# Reading a nanobody interface on RsfS

The starting design is a nanobody whose CDR2 lies across a sheet of its target, ribosomal silencing factor RsfS from Nitrospirota. Its CDR1 and CDR3 reach a neighboring helical region.

Target: MSVSESKAKALAVASAILDKKATDVLILHIAKLTSVADYLVIGSGDSERQARAMADHVGDVLTAQGHRPLSTEGASSAKWVVMDFGDVIVHIFQKDIREHYALERLWGDAGQIRLPEERAVKAAPPTRTATRPARTRKRV

Starting nanobody: QVQLQESGGGLVQAGGSLRLSCAASGSINGIRIDTWYRQAPGKQREWVATMPGDWLRYYASSVEGRFTLSRDNAKNTVYLQMNSLKPEDTAVYYCNLRSKKEDYWGQGTQVTVSS

Modelled complex:
Amino acid sequence: MSVSESKAKALAVASAILDKKATDVLILHIAKLTSVADYLVIGSGDSERQARAMADHVGDVLTAQGHRPLSTEGASSAKWVVMDFGDVIVHIFQKDIREHYALERLWGDAGQIRLPEERAVKAAPPTRTATRPARTRKRV
Amino acid sequence: QVQLQESGGGLVQAGGSLRLSCAASGSINGIRIDTWYRQAPGKQREWVATMPGDWLRYYASSVEGRFTLSRDNAKNTVYLQMNSLKPEDTAVYYCNLRSKKEDYWGQGTQVTVSS
Repeated sequence: MSVSESKAKALAVASAILDKKATDVLILHIAKLTSVADYLVIGSGDSERQARAMADHVGDVLTAQGHRPLSTEGASSAKWVVMDFGDVIVHIFQKDIREHYALERLWGDAGQIRLPEERAVKAAPPTRTATRPARTRKRV
Repeated sequence: QVQLQESGGGLVQAGGSLRLSCAASGSINGIRIDTWYRQAPGKQREWVATMPGDWLRYYASSVEGRFTLSRDNAKNTVYLQMNSLKPEDTAVYYCNLRSKKEDYWGQGTQVTVSS
């Protein structure tokens, strides 16, 4: 899996949870720190129901792209849901759980993308490679 | 209040194995994050492995494939199985438990890997 494909998957995940009104969305590029995954996507919701909606939507979006999760944990309580897509791992927290655990501090030296950026939805979810030259469709 | 006690350190030859334990006393309700750090003499503390919740485990690249993190919830104990040990693994190993509002640390256990 090329780095550009993993980034596109991470961005698709982030977009999916934003569609369900996630807050404090953060993408961490962790490939240099661990071999477990290339990217983490972390987001917050206000309720159990919203966190479930985020997880379900991520599953639907990624499955439509041919990416089924290797595992999903925590979905029953939905206080902290973890979805493992191999090269991308998703953490969906209720806000108070996020604040207490602050998981992202473990990787404070990772490259970060915080979302939503101001009107900057440049990296679309479609699969792209670093070698694709076509710029006929504006993104970014 | 929770107290953490590490054990299982010691002296081992390169290529050997050790299993570290981190036993927690006291009640831990809900979700927890269990982490191992290590600190070699004269160096900054280094992240080793993290188990957020009950399933997924993260490892530093320097130990990936050699170390395995696990937890026995019935014994309230976290384990770090360390295989194929190298002299550069020599350090004091600390367990950390993060649980709602609180961050608990053990006192550390020395691991020494001789060449």

Residues are numbered sequentially along each chain, without an antibody numbering scheme. All complexes here are modeled, so structures and binding outcomes alike are predictions.

The binder's Ile31 and Ile33 rest against target Trp80 and Tyr101. Binder Tyr58 sits among target Val36, Leu40, Ile89, His91 and Trp107, while framework residues touch the target loop from Leu33 to Ser35.

## K100L

What happens when leucine replaces Lys100 in CDR3?

Prediction: The edit is predicted to strengthen binding greatly and is kept. The lysine only grazes target His100 and Tyr101. In a shifted pose, leucine lies against Tyr101, and the backbones of binder Ser99 and Leu100 hydrogen-bond to target His100. An uncharged side chain probably settles more easily beside these rings.

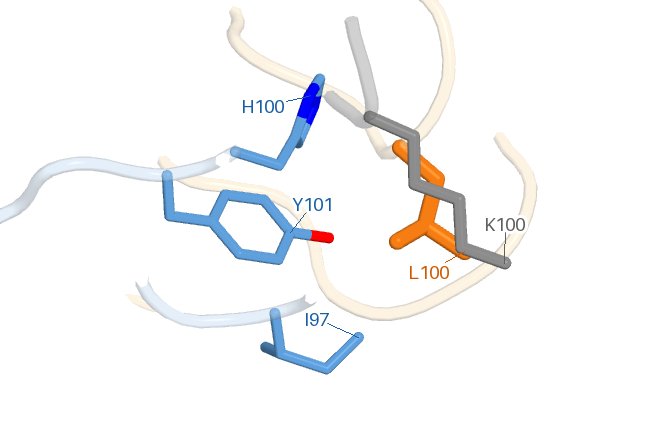
K100L near target Ile97, His100 and Tyr101, with the old side chain gray, the new one orange and target residues blue. Each close-up shows one of several predicted models, with close polar atoms joined by dashes; a bond that most other predictions lack is treated as absent in the text.

## G53Y

How does tyrosine fare in place of Gly53 in CDR2?

Prediction: The predicted effect is strongly negative, so the edit is dropped. Glycine has no lasting target contact, and with tyrosine the complex cannot be placed reliably. The contacts offer no explanation.

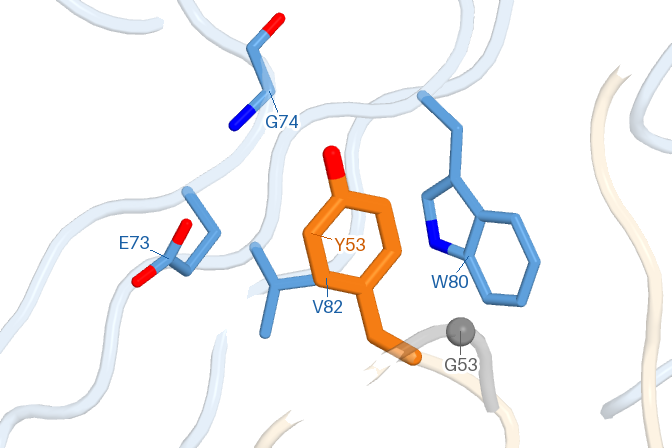
G53Y with target Glu73, Gly74, Trp80 and Val82.

## R98Y

What follows from exchanging CDR3's Arg98 for tyrosine?

Prediction: This candidate is predicted to bind much more weakly and is set aside. Arginine touches target Tyr101 and hydrogen-bonds to its backbone. Tyrosine bonds to the backbone of target His100 instead and touches target Tyr101 and Arg105. The pose moves, and binder Ser99 and Leu100 lose their backbone bonds to that histidine, which may outweigh the added packing.

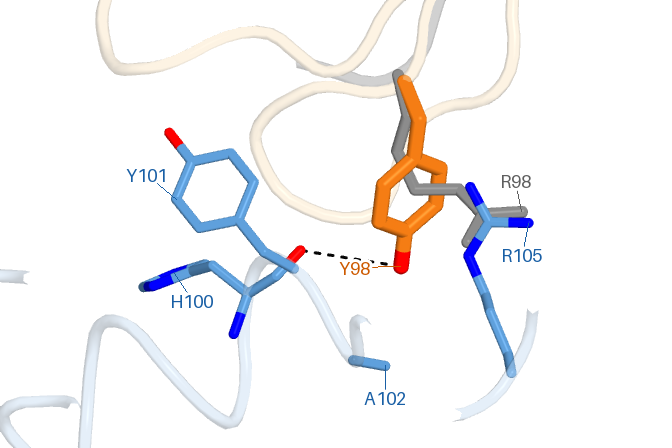
R98Y with target His100, Tyr101 and Arg105.

## P52H and W55N

What if two CDR2 residues become more polar together?

Prediction: The pair is expected to hurt badly and is discarded. Binder Pro52 touches target Trp80, and binder Trp55 covers target Glu73, Gly74, Trp80 and Val82. With histidine and asparagine, no dependable arrangement emerges. Losing nonpolar cover is a plausible cause, but neither edit can be blamed individually.

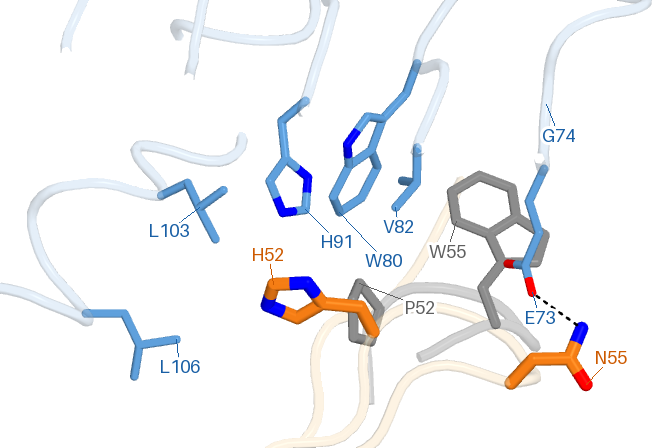
P52H and W55N with target Glu73, Gly74, Trp80 and Val82.

## I33M and G53Y

What does Tyr53 do when accompanied by methionine at CDR1 position 33?

Prediction: Together they are predicted to strengthen binding, and both are carried forward. Methionine keeps isoleucine's contacts with target Trp80 and Tyr101. Where glycine offered none, tyrosine meets target Glu73, Trp80 and Val82 and hydrogen-bonds to the Trp80 backbone. As the pose adjusts, binder Trp55 leaves target Trp80 and gains target Ser71 and Asp84.

G53Y alone scored far worse, so its effect depends on context. Flexible methionine may let the ring settle, although I33M is never tested alone.

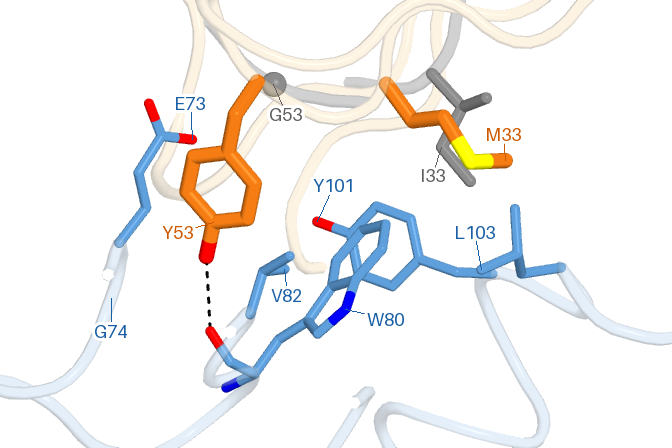
I33M and G53Y with target Glu73, Trp80, Val82 and Tyr101.

## S99A and E102P

How does CDR3 respond to alanine and proline at these positions?

Prediction: Predicted binding weakens sharply, and the best design so far stands. Binder Ser99 makes backbone hydrogen bonds to target His100 and Tyr101, but alanine keeps only the first. Binder Glu102's backbone bond to target His100 also disappears, and the pose shifts. Proline lacks an amide hydrogen and restricts the loop, which could matter, but the two effects cannot be separated.

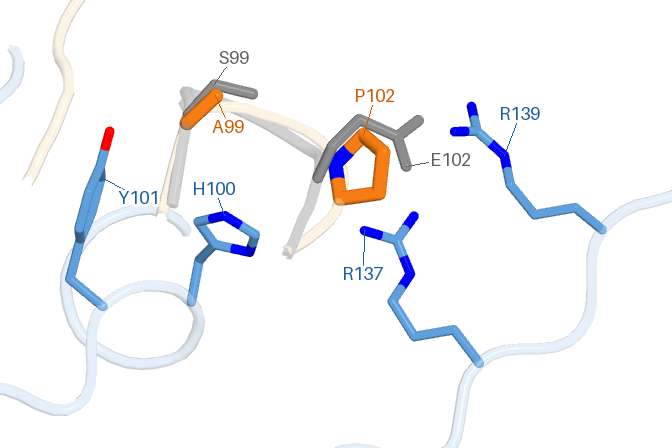
S99A and E102P with target His100 and Tyr101.

## P52V

What comes of putting valine at CDR2 position 52?

Prediction: The edit is expected to help and joins the best design so far. Valine touches target Trp80 just as proline does, so the difference may lie in backbone freedom. Binder Arg32 now reaches that tryptophan, and binder Arg98 adds hydrogen bonds to target His100 and Tyr101, while binder Ile31 loses its hold.

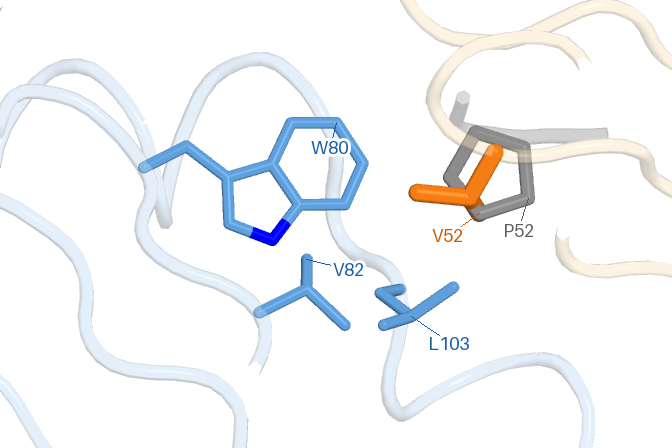
P52V with target Trp80, Val82 and Leu103.

## S99G

What happens if CDR3's Ser99 loses its side chain?

Prediction: Predicted binding is essentially unchanged, so serine stays. Glycine preserves both backbone bonds to target His100 and Tyr101, although binder Arg98 loses one to the tyrosine. Position 99 appears to work through its main chain.

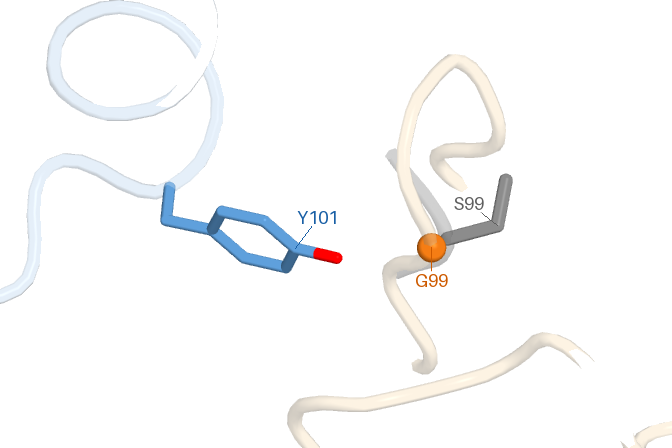
S99G with target Tyr101.

## Y53I

How does isoleucine compare with tyrosine at CDR2 position 53?

Prediction: It is predicted to weaken binding severely and is not retained. Tyrosine spans target Glu73, Gly74, Trp80 and Val82 and bonds to the Trp80 backbone. Isoleucine touches only Trp80, and in the shifted pose binder Arg32 and Met33 lose that residue. A short, branched side chain apparently cannot cover the same surface.

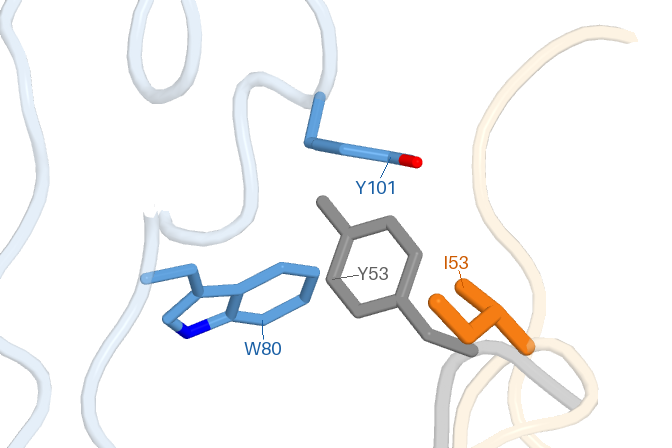
Y53I with target Trp80 and Tyr101.

## Y58E

What is the effect of glutamate in place of CDR2's Tyr58?

Prediction: The predicted effect is heavily negative, and tyrosine remains. Its ring nestles against target Val36, Leu40 and Trp107, with a hydrogen bond to target His91. With glutamate, the binder's placement becomes uncertain. Removing the ring and bringing a charge to this largely nonpolar patch are probably both costly.

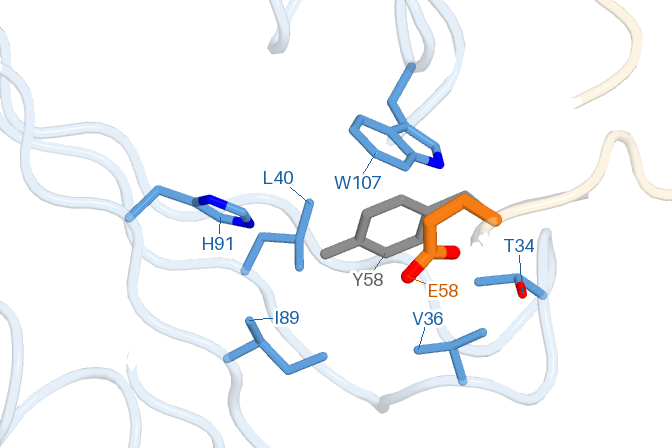
Y58E, overlaid on the earlier pose, with target Val36, Leu40, His91 and Trp107.

## I31P

What does proline do at CDR1 position 31?

Prediction: This candidate is predicted to bind more tightly and becomes the best design so far. Isoleucine no longer has a stable contact here, whereas proline meets target Trp80 and Tyr101 and makes a backbone hydrogen bond to the latter. Its rigidity may hold the loop in a suitable shape.

Elsewhere, binder Arg32 and Tyr53 lose packing against target Trp80. Binder Asp54 gains a salt bridge to target Arg139, though it also approaches the like-charged target Glu73.

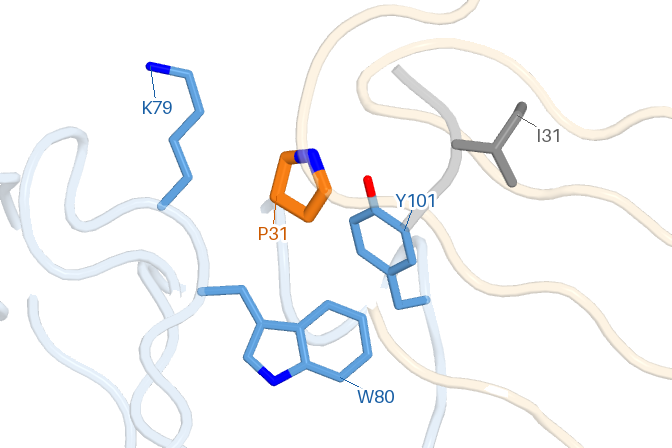
I31P with target Lys79, Trp80 and Tyr101.

## K101T and E102Y

What if two charged CDR3 residues become threonine and tyrosine?

Prediction: The predicted effect is neutral, and neither edit is adopted. Lysine and threonine both just brush target His100. Tyrosine does likewise, giving up glutamate's backbone bond to it. That bond and this pair of charges seem dispensable.

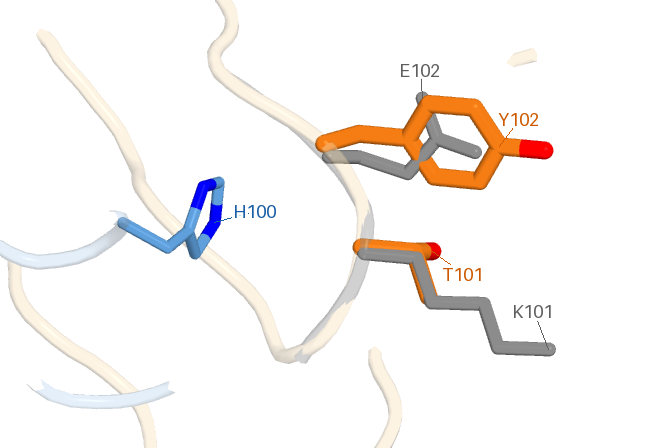
K101T and E102Y with target His100.

## Y59R and S99M

How does arginine in CDR2 combine with methionine in CDR3?

Prediction: The combination is expected to hurt considerably and is left behind. The binder adopts a different pose, with Arg59 against target Val140, whereas Tyr59 only skimmed target Thr34. Binder Met99 loses serine's backbone bonds to target His100 and Tyr101 and hardly reaches target Leu106. Its bulk may dislodge the loop, but the arginine could also be responsible.

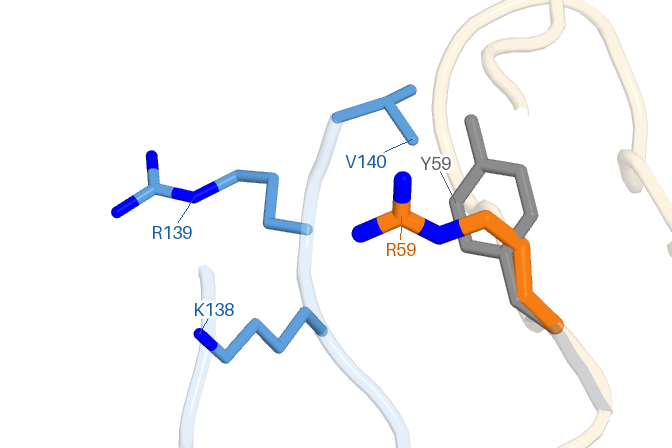
Y59R with target Lys138, Arg139 and Val140.

## L100Y

What changes with an aromatic ring at CDR3 position 100?

Prediction: Binding is predicted to stay about level, so leucine is retained. Both residues touch target Lys79 and make a backbone bond to target Tyr101. Tyrosine adds target Ile97, and binder Lys101 forms a salt bridge with target Asp96, but binder Pro31 loses packing against target Tyr101. Added contacts need not bring a net gain.

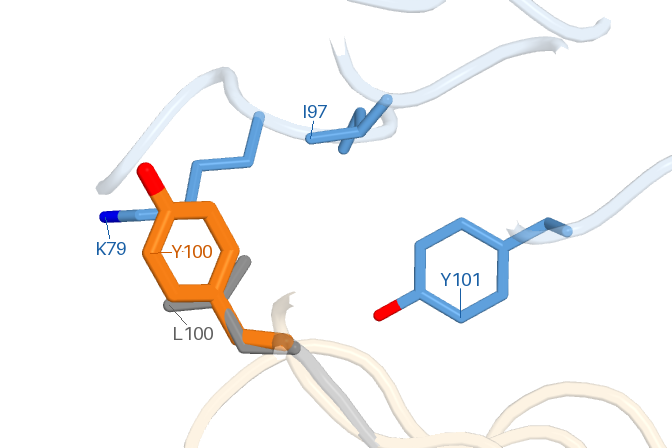
L100Y with target Lys79, Ile97 and Tyr101.

## Y53F

What happens when CDR2's Tyr53 loses its hydroxyl?

Prediction: Little change in binding is expected, and tyrosine stays. Phenylalanine keeps contact with target Glu73 and Val82 and adds target Gly74, but lacks the bond to the target Trp80 backbone. Taken with Y53I, this suggests that the ring matters more than the hydrogen bond.

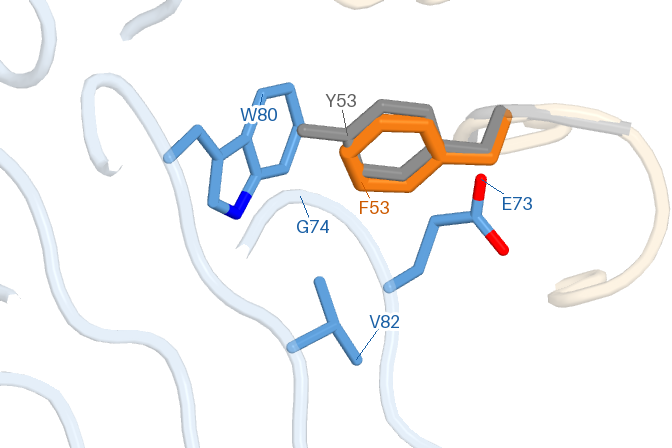
Y53F with target Glu73, Gly74, Trp80 and Val82.

## The final design

The overall best carries I31P, I33M, P52V, G53Y and K100L. It is predicted to bind far more tightly than the start, with a confidently modeled interface.

Final nanobody: QVQLQESGGGLVQAGGSLRLSCAASGSINGPRMDTWYRQAPGKQREWVATMVYDWLRYYASSVEGRFTLSRDNAKNTVYLQMNSLKPEDTAVYYCNLRSLKEDYWGQGTQVTVSS

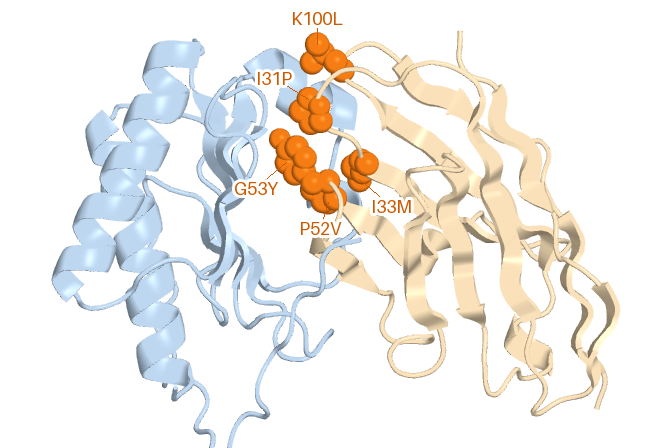
The final complex, with the target pale blue, the binder pale orange and side chains that differ from the start shown as orange spheres.

## What RsfS wants from a binder

The predictions favor nonpolar contact around target Trp80 and Tyr101, supplied by binder Pro31, Met33 and Val52. Alongside Met33, they favor an aromatic ring at binder position 53, over target Glu73 and Val82. Binder Trp55 extends that cover, and binder Tyr58 suits the patch around target Val36, Leu40, His91 and Trp107.

In CDR3, the predictions favor backbone hydrogen bonds to target His100 and Tyr101, with binder Arg98, serine or glycine at 99, and leucine or tyrosine at 100. Binder positions 101 and 102 tolerate some change.

They argue against glutamate at binder position 58, isoleucine at 53, tyrosine at 98, and introducing Tyr53 without its Met33 partner. The pairs P52H with W55N, S99A with E102P, and Y59R with S99M are also disfavored, though each edit's share remains unknown.